Ranking antibody variants against the relaxosome protein MobC

The target is MobC, a plasmid mobilization relaxosome protein from Fusobacteriaceae, or possibly one domain of it. The binding site is mostly helical, mixing charged and hydrophobic side chains.

Target sequence: MKNLSVRLNEEDYNILEIKSNALGVTKNEFIRRIIRLSVIDNIEDFNTNLKELLLLKRSLSNNINQLAKKGHNVEKFEEVKKELDELWESLNQ

Starting antibody Fv: VH: QVQLVQSGAEVKKPGASVKVSCKASGYTFTSYTIHWVRQAPGQGLEWMGYIYPKDGKTKYNEKFRGKATMTSDTSASTAYMELSSLRSDDTAVYYCARDLPLKNALDYWGQGTTVTVSS VL: DIVMTQSPSTLSASVGDRVTITCKASQDIFFALAWYQQKPGKAPKLLISDAEELESGVPSRFSGSGSGTEFTLTISSLQPDDFATYFCQQDLTRPFTFGQGTKLEIK

Modelled complex:
Amino acid sequence: MKNLSVRLNEEDYNILEIKSNALGVTKNEFIRRIIRLSVIDNIEDFNTNLKELLLLKRSLSNNINQLAKKGHNVEKFEEVKKELDELWESLNQ
Amino acid sequence: QVQLVQSGAEVKKPGASVKVSCKASGYTFTSYTIHWVRQAPGQGLEWMGYIYPKDGKTKYNEKFRGKATMTSDTSASTAYMELSSLRSDDTAVYYCARDLPLKNALDYWGQGTTVTVSS
Amino acid sequence: DIVMTQSPSTLSASVGDRVTITCKASQDIFFALAWYQQKPGKAPKLLISDAEELESGVPSRFSGSGSGTEFTLTISSLQPDDFATYFCQQDLTRPFTFGQGTKLEIK
Repeated sequence: MKNLSVRLNEEDYNILEIKSNALGVTKNEFIRRIIRLSVIDNIEDFNTNLKELLLLKRSLSNNINQLAKKGHNVEKFEEVKKELDELWESLNQ
Repeated sequence: QVQLVQSGAEVKKPGASVKVSCKASGYTFTSYTIHWVRQAPGQGLEWMGYIYPKDGKTKYNEKFRGKATMTSDTSASTAYMELSSLRSDDTAVYYCARDLPLKNALDYWGQGTTVTVSS
Repeated sequence: DIVMTQSPSTLSASVGDRVTITCKASQDIFFALAWYQQKPGKAPKLLISDAEELESGVPSRFSGSGSGTEFTLTISSLQPDDFATYFCQQDLTRPFTFGQGTKLEIK
């Protein structure tokens, strides 16, 4: 096991104490949990899930097309598509 | 009832420019994006870009940036594409097309405009 | 750019045959694939969007399948009206690239 010394201001130390006590764990164990939970893998999974969510909006296209054929205004869906396409482009770069 | 009618065939010399029109009817022109697609003789299809008539914003295939300029006139329900500095390899059929809600597939197409560039 | 590769380039078949055309994407496009039919001198006609969604007015003998990078268009019983050139297109990422086309000819 490796030792690490860190300095915390009073506010951060009190937050650490309150949260570790609420979970019934030591301050060291709380820190170890935050390190494990604060992982790049979760960030990558979030991006993948967000891409899948952006793709799911397309499943509504047939229903929206039926509304357009009946004369309903679908302009907002074109605007939404433009915004989602830009988000898609940013996530893939 | 949805219809896109394009301007007639053009014969141009190298270095000239051409402006192709695409008049929409049967739907609210500002509610859909107009895409431009080209097809060289005996060749496949190339996506050139699009314009959203409501705000005039465009996106171009980088291959055609500086070659094509896409505009629209909402009062005439008409989209335009201008090709500049024409060369013989710009000879093609040029199509306008409307996309589907929430996707970029193209459900209604104009009849195409043949642009021929020859000396 | 996402490269779309169709096979075969030319397909000869008889009326009543079951035919299959393949489209491959150079990277994952999920289900964002459209199929078009084009007859000589005419504009393309949208047949299928989102890999499998049959467009209104398209005969049920046309079907699409696939996801990710590999997609197929199937005509279950070829009719005389089906002799044409077929294109796939990915519509996920700009530029929205097309395959080179498959010409379906009468045998």

Residues are numbered sequentially along each chain, not by an antibody scheme. All structures and outcomes here are computed predictions, and none comes from an experiment. Each candidate is built on and compared with the template, the best design so far, which is initially the starting Fv.

1. Problem: What does heavy-chain Y50T+R98W, in CDR-H2 and CDR-H3, do? Solution: It is predicted to be neutral, and the template stays. Heavy-chain Tyr50 rests against target Lys82, a contact the shorter threonine loses, while neither residue at position 98 steadily touches the target. That tyrosine contact appears dispensable here.

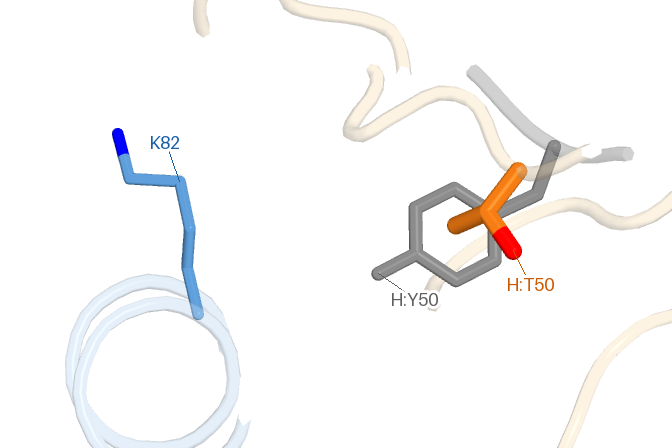
Heavy-chain Y50T near target Lys82, with the old side chain gray, the new one orange and the target blue. Throughout, dashed lines are the polar contacts of just the one model drawn; some don't hold up in repeat predictions, and the text doesn't count them.

2. Problem: How does heavy-chain T33L+L100Y, in CDR-H1 and CDR-H3, fare? Solution: It scores below the template. Heavy-chain Thr33 hydrogen-bonds to target Glu78 and Lys82, and heavy-chain Leu100 has a backbone hydrogen bond with target Lys81. The candidate cannot be placed reliably, so either the lost threonine hydroxyl or the added bulk could be responsible.

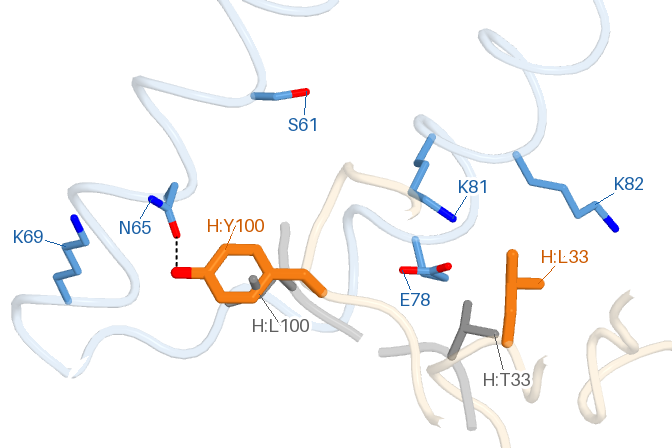
Heavy-chain T33L+L100Y with target Asn65, Glu78, Lys81 and Lys82.

3. Problem: What follows from light-chain T93F in CDR-L3? Solution: The mutation is predicted to be beneficial and enters the template. Threonine hydrogen-bonds to target Trp88, whereas phenylalanine packs against both Trp88 and Asn92. The broad tryptophan ring probably suits an aromatic neighbour better than a small polar one. Elsewhere, target Arg58 trades salt bridges with light-chain Asp50 and Asp91 for one with light-chain Glu52.

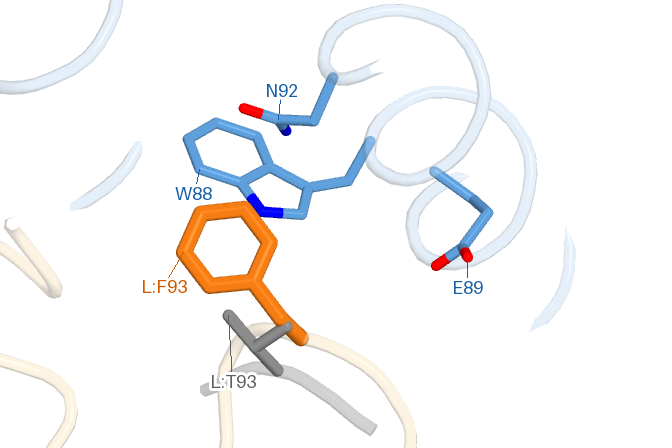
Light-chain T93F with target Trp88, Glu89 and Asn92.

4. Problem: Where does heavy-chain T33R+D99K, in CDR-H1 and CDR-H3, rank? Solution: It scores far below the template. Heavy-chain Thr33 hydrogen-bonds to target Glu78, and heavy-chain Asp99, although close to that acid, forms a salt bridge with target Lys81. No trustworthy pose emerges, but two new positive charges may be poorly tolerated near that lysine.

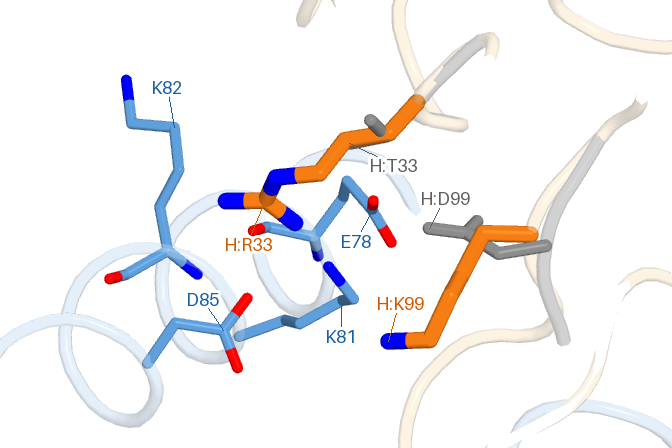
Heavy-chain T33R+D99K with target Glu78, Lys81, Lys82 and Asp85.

5. Problem: What happens with heavy-chain P101F in CDR-H3 and light-chain E52D in CDR-L2? Solution: The pair scores far above the template and replaces it. Heavy-chain Pro101 lies against target Ile64 and Asn65, while phenylalanine reaches Ile64, Val74, Phe77 and Lys81 and adds a backbone hydrogen bond with Asn65. Either acid at light-chain position 52 pairs with target Arg58. The pose shifts, bringing hydrogen bonds from heavy-chain Thr28 and Ser31 to target Asn73 and Glu78, respectively. Covering the hydrophobic patch is the likeliest advantage, though neither mutation is tested alone.

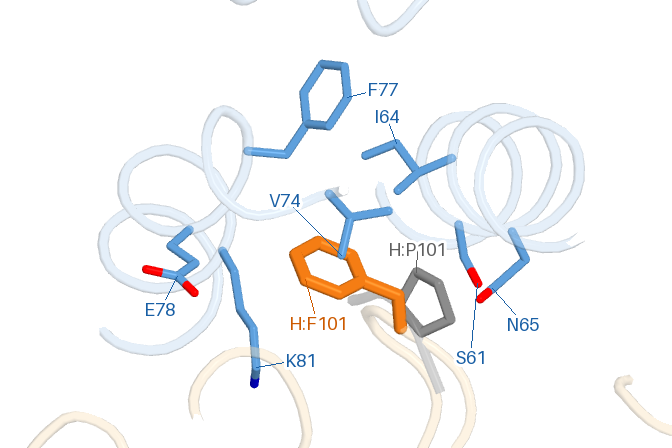
Heavy-chain P101F with target Ile64, Val74, Phe77 and Lys81.

6. Problem: What is the effect of heavy-chain L102Q in CDR-H3? Solution: It is predicted to be strongly deleterious. Leucine sits among target Leu60, Ser61, Lys81 and Leu84. Glutamine gains contact with target Lys57 and a hydrogen bond to Asp85, but leaves both target leucines. Polar contacts apparently cannot replace this hydrophobic packing.

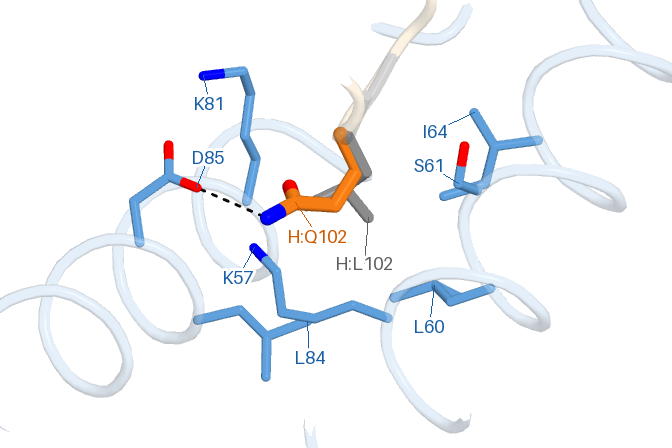
Heavy-chain L102Q with target Lys57, Leu60, Leu84 and Asp85.

7. Problem: How does heavy-chain S31R in CDR-H1 compare? Solution: It scores far below the template. Serine hydrogen-bonds to target Glu78, and arginine forms a salt bridge there while also touching target Val74. However, heavy-chain Tyr32 and Phe101 lose contact with that valine, and heavy-chain Thr28 loses its bond to target Asn73. The long side chain seems to displace its neighbours.

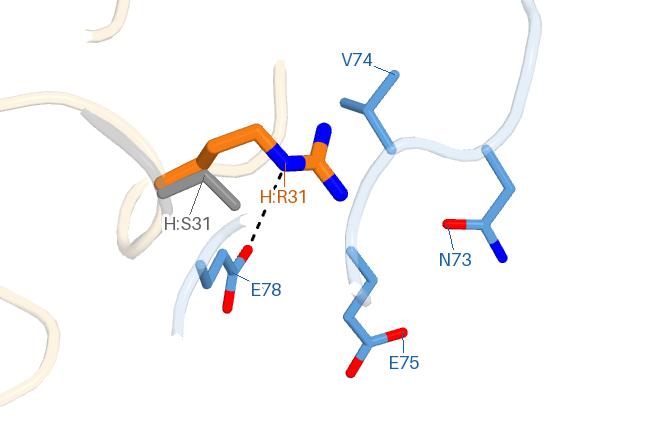
Heavy-chain S31R with target Asn73, Val74, Glu75 and Glu78.

8. Problem: What comes of heavy-chain K54S+L100F+F101L with light-chain E53I, spanning CDR-H2, CDR-H3 and CDR-L2? Solution: The set is predicted to be very harmful. It removes the charges that link heavy-chain Lys54 to target Glu78 and light-chain Glu53 to target Arg58. It also enlarges heavy-chain Leu100 beside target Asn65 and takes the heavy-chain Phe101 ring off the hydrophobic patch. Without a dependable structure, the blame cannot be divided.

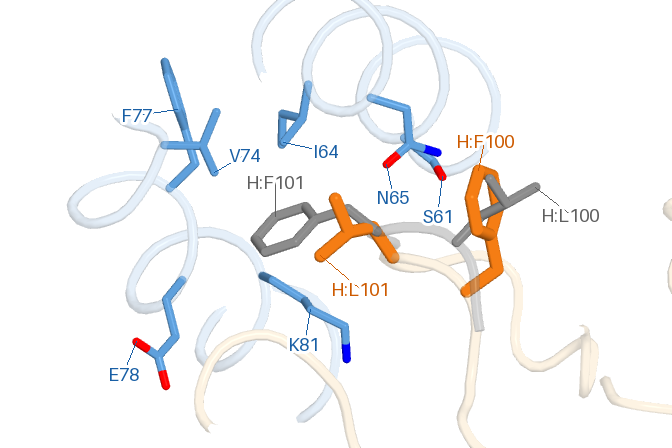
Heavy-chain L100F+F101L with target Ile64, Asn65, Val74 and Phe77.

9. Problem: How does heavy-chain S31Y+K103S with light-chain L92F+F93I, in CDR-H1, CDR-H3 and CDR-L3, fare? Solution: This candidate scores far below the template. Heavy-chain Tyr31 bonds to target Glu75 in place of Glu78, and heavy-chain Ser103 lacks the lysine's bond to target Asn62. Light-chain Phe92 adds contact with target Leu50, but light-chain Ile93 loses target Trp88. Heavy-chain Thr28 and Tyr32 lose the same contacts as with S31R, suggesting that bulk at position 31 contributes.

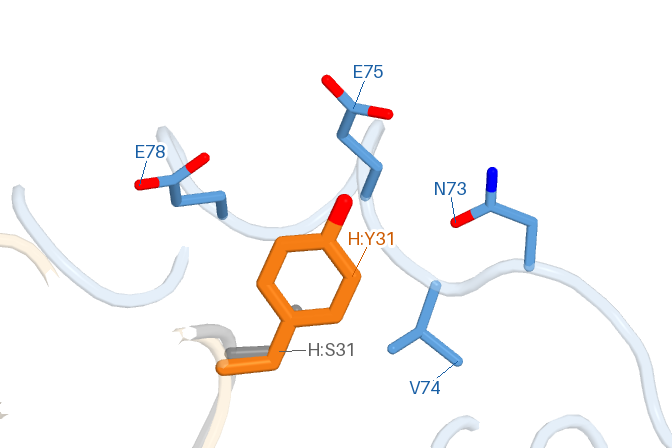
Heavy-chain S31Y with target Asn73, Val74, Glu75 and Glu78.

10. Problem: What about heavy-chain S31E+L102Q with light-chain D52Y+L92K, spread over four loops? Solution: The prediction is strongly deleterious. In the template, heavy-chain Ser31 bonds to target Glu78, light-chain Asp52 pairs with target Arg58, and both leucines meet hydrophobic residues. The new pose is uncertain. L102Q is already very harmful alone, and placing an acid beside target Glu78 may add to the cost.

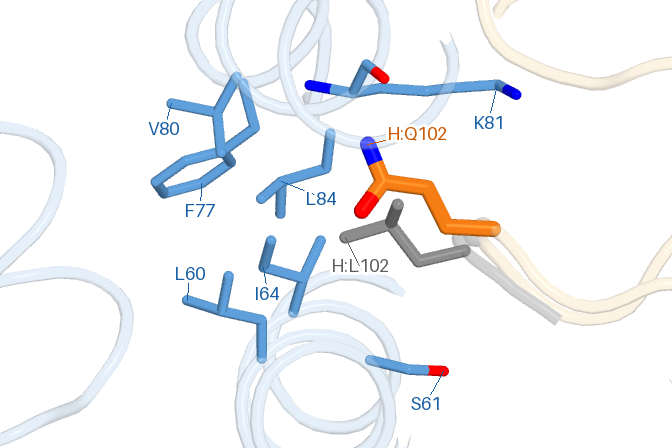
Heavy-chain L102Q with target Leu60, Ile64, Phe77 and Leu84.

11. Problem: What does heavy-chain L100W in CDR-H3 do? Solution: It is predicted to be very harmful. Leucine rests on target Asn65, and the tryptophan variant has no reliable placement. Tyrosine and phenylalanine here also belong to lower-scoring candidates, so the position may lack room for an aromatic ring.

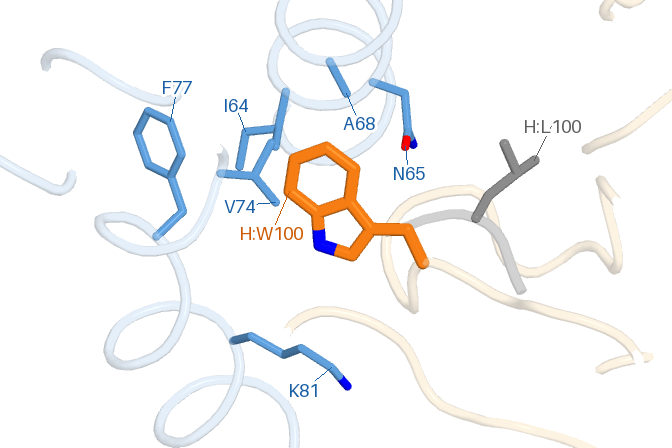
Heavy-chain L100W with target Ile64, Asn65, Ala68 and Val74.

12. Problem: Where does light-chain L92I in CDR-L3 rank? Solution: It scores level with the template, which is kept. Both isomers touch target Leu54 and Trp88, so the hydrophobic role seems preserved. Light-chain Phe93 loses contact with target Asn92 at no evident cost.

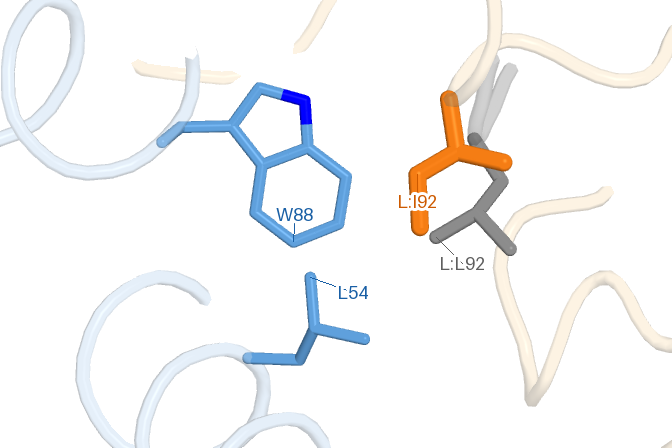
Light-chain L92I with target Leu54 and Trp88.

13. Problem: What follows from light-chain S56Q in CDR-L2? Solution: The mutation is predicted to be neutral and is not carried forward. Serine and glutamine both lie against target Lys69, and the longer side chain finds no new partner.

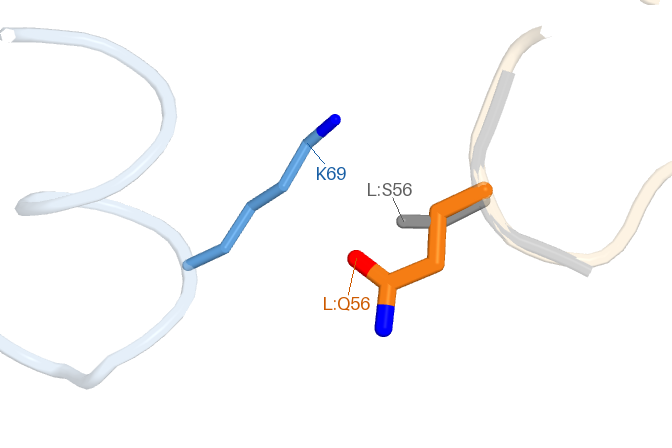
Light-chain S56Q with target Lys69.

14. Problem: How does light-chain E53K in CDR-L2 compare? Solution: It is predicted to be harmless, and the template stays. Glutamate forms a salt bridge with target Arg58 and a hydrogen bond with Asn62, while lysine merely touches Asn62. The reversal may be tolerated because light-chain Asp50 and Asp52 still offer the arginine negative charge.

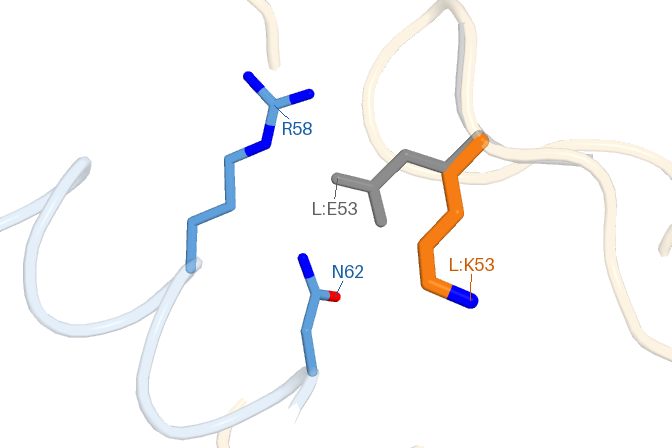
Light-chain E53K with target Arg58 and Asn62.

15. Problem: What is the effect of heavy-chain Y52H+K103R, in CDR-H2 and CDR-H3? Solution: The pair is predicted to be deleterious. Heavy-chain Tyr52 packs against target Lys81, which histidine only grazes. Heavy-chain Arg103 keeps the lysine's bond to target Asn62 and adds one to Ser61, but brings its charge near target Arg58. Lost packing, repulsion or both could explain the drop.

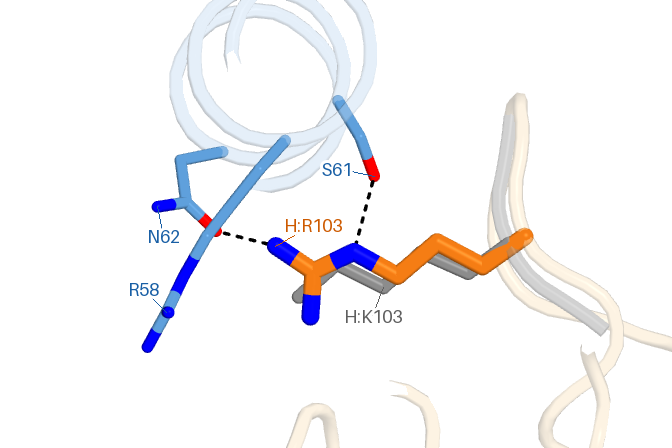
Heavy-chain K103R with target Arg58, Ser61 and Asn62.

16. Problem: What comes of heavy-chain T33N+K54S with light-chain E53D+S56Y, in CDR-H1, CDR-H2 and CDR-L2? Solution: The set is predicted to be helpful and becomes the template. Heavy-chain Ser54 replaces a salt bridge to target Glu78 with hydrogen bonds to Glu78 and Lys82, plausibly because a hydroxyl can serve either charge. Nearby, heavy-chain Thr30 gains a bond to target Glu78, and heavy-chain Tyr52 and Asp55 settle against target Lys82. The other positions keep their partners: heavy-chain Asn33 skims target Lys81, light-chain Asp53 engages target Arg58 and Asn62, and light-chain Tyr56 meets target Lys69. No single mutation can be credited.

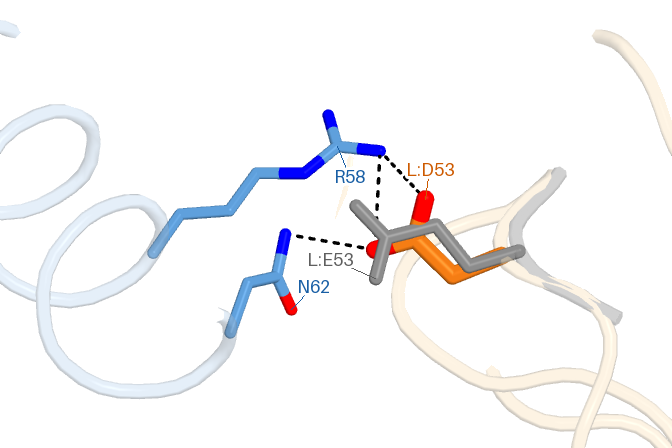
Light-chain E53D with target Arg58 and Asn62.

17. Problem: How does heavy-chain N33S+F101I with light-chain Y56S+L92F, spread over four loops, fare? Solution: It scores far below the template. Heavy-chain Ile101 retains target Ile64 and Val74 but loses Phe77 and Lys81, and heavy-chain Thr30 and Ser31 lose their bonds to target Glu78. Light-chain Ser56 hardly reaches target Lys69, light-chain Phe92 leaves target Leu54, and heavy-chain position 33 remains marginal. Poorer coverage of the hydrophobic patch is a plausible cause, but it is not isolated.

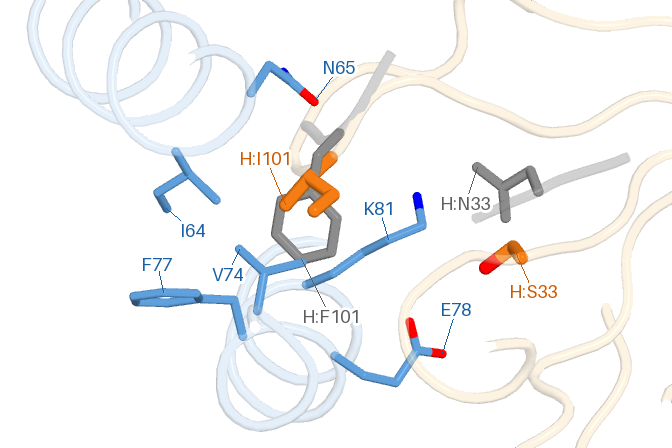
Heavy-chain N33S+F101I with target Ile64, Val74, Phe77 and Lys81.

18. Problem: What happens with heavy-chain S54D+D55P and light-chain Y56D+L92Y, in CDR-H2, CDR-L2 and CDR-L3? Solution: The combination is predicted to be neutral and is not kept. Light-chain Asp56 gains a salt bridge to target Lys69, and light-chain Tyr92 preserves the packing against target Leu54 and Trp88. Meanwhile, heavy-chain Asp54 lacks the serine's bond to target Glu78, and heavy-chain Tyr52 and Pro55 no longer pack against target Lys82. Gains and losses may cancel.

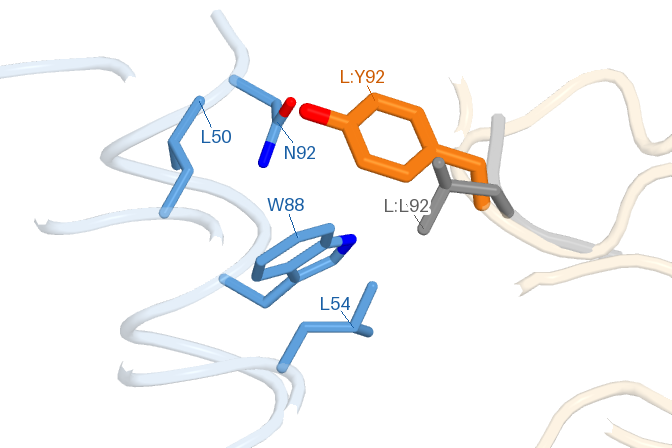
Light-chain L92Y with target Leu50, Leu54, Trp88 and Asn92.

The best design overall is candidate 16, which scores far above the start and has a confidently predicted interface. It carries heavy-chain T33N+K54S+P101F and light-chain E52D+E53D+S56Y+T93F.

Final sequence: VH: QVQLVQSGAEVKKPGASVKVSCKASGYTFTSYNIHWVRQAPGQGLEWMGYIYPSDGKTKYNEKFRGKATMTSDTSASTAYMELSSLRSDDTAVYYCARDLFLKNALDYWGQGTTVTVSS VL: DIVMTQSPSTLSASVGDRVTITCKASQDIFFALAWYQQKPGKAPKLLISDADDLEYGVPSRFSGSGSGTEFTLTISSLQPDDFATYFCQQDLFRPFTFGQGTKLEIK

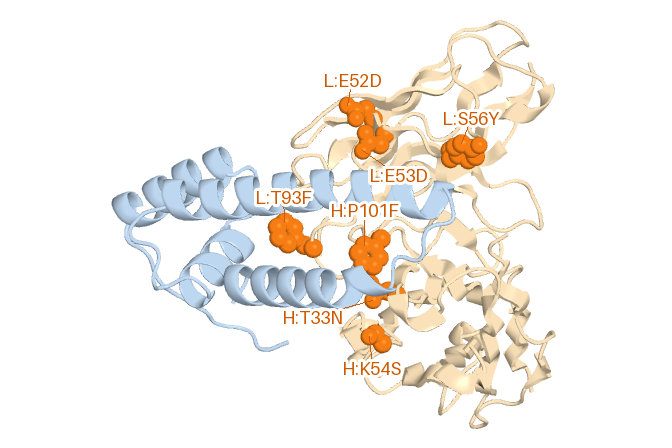
The whole final complex, with the target pale blue, the binder pale orange and side chains that differ from the start as orange spheres.

Against MobC, the predictions favor a hydrophobic CDR-H3 tip: heavy-chain Phe101 across target Ile64, Val74 and Phe77, and heavy-chain Leu102 against target Leu60 and Leu84. They also favor an aromatic ring at light-chain position 93 against target Trp88, with leucine or isoleucine serving equally at light-chain position 92.

Around these patches, the favored design uses small hydroxyl side chains at heavy-chain positions 30, 31 and 54 to meet target Glu78. It retains heavy-chain Tyr52 against target Lys81 and Lys82, and heavy-chain Lys103 bonded to target Asn62. Acids at light-chain positions 50, 52 and 53 surround target Arg58, although light-chain positions 53 and 56 tolerate change.

The predictions argue against bulk at heavy-chain position 31, large rings at 100 and a polar residue at 102. With less certainty, they disfavor smaller aliphatic residues at heavy-chain position 101 and paired positive charges at 33 and 99. An added salt bridge or hydrogen bond appears to be a poor trade here when it costs hydrophobic packing.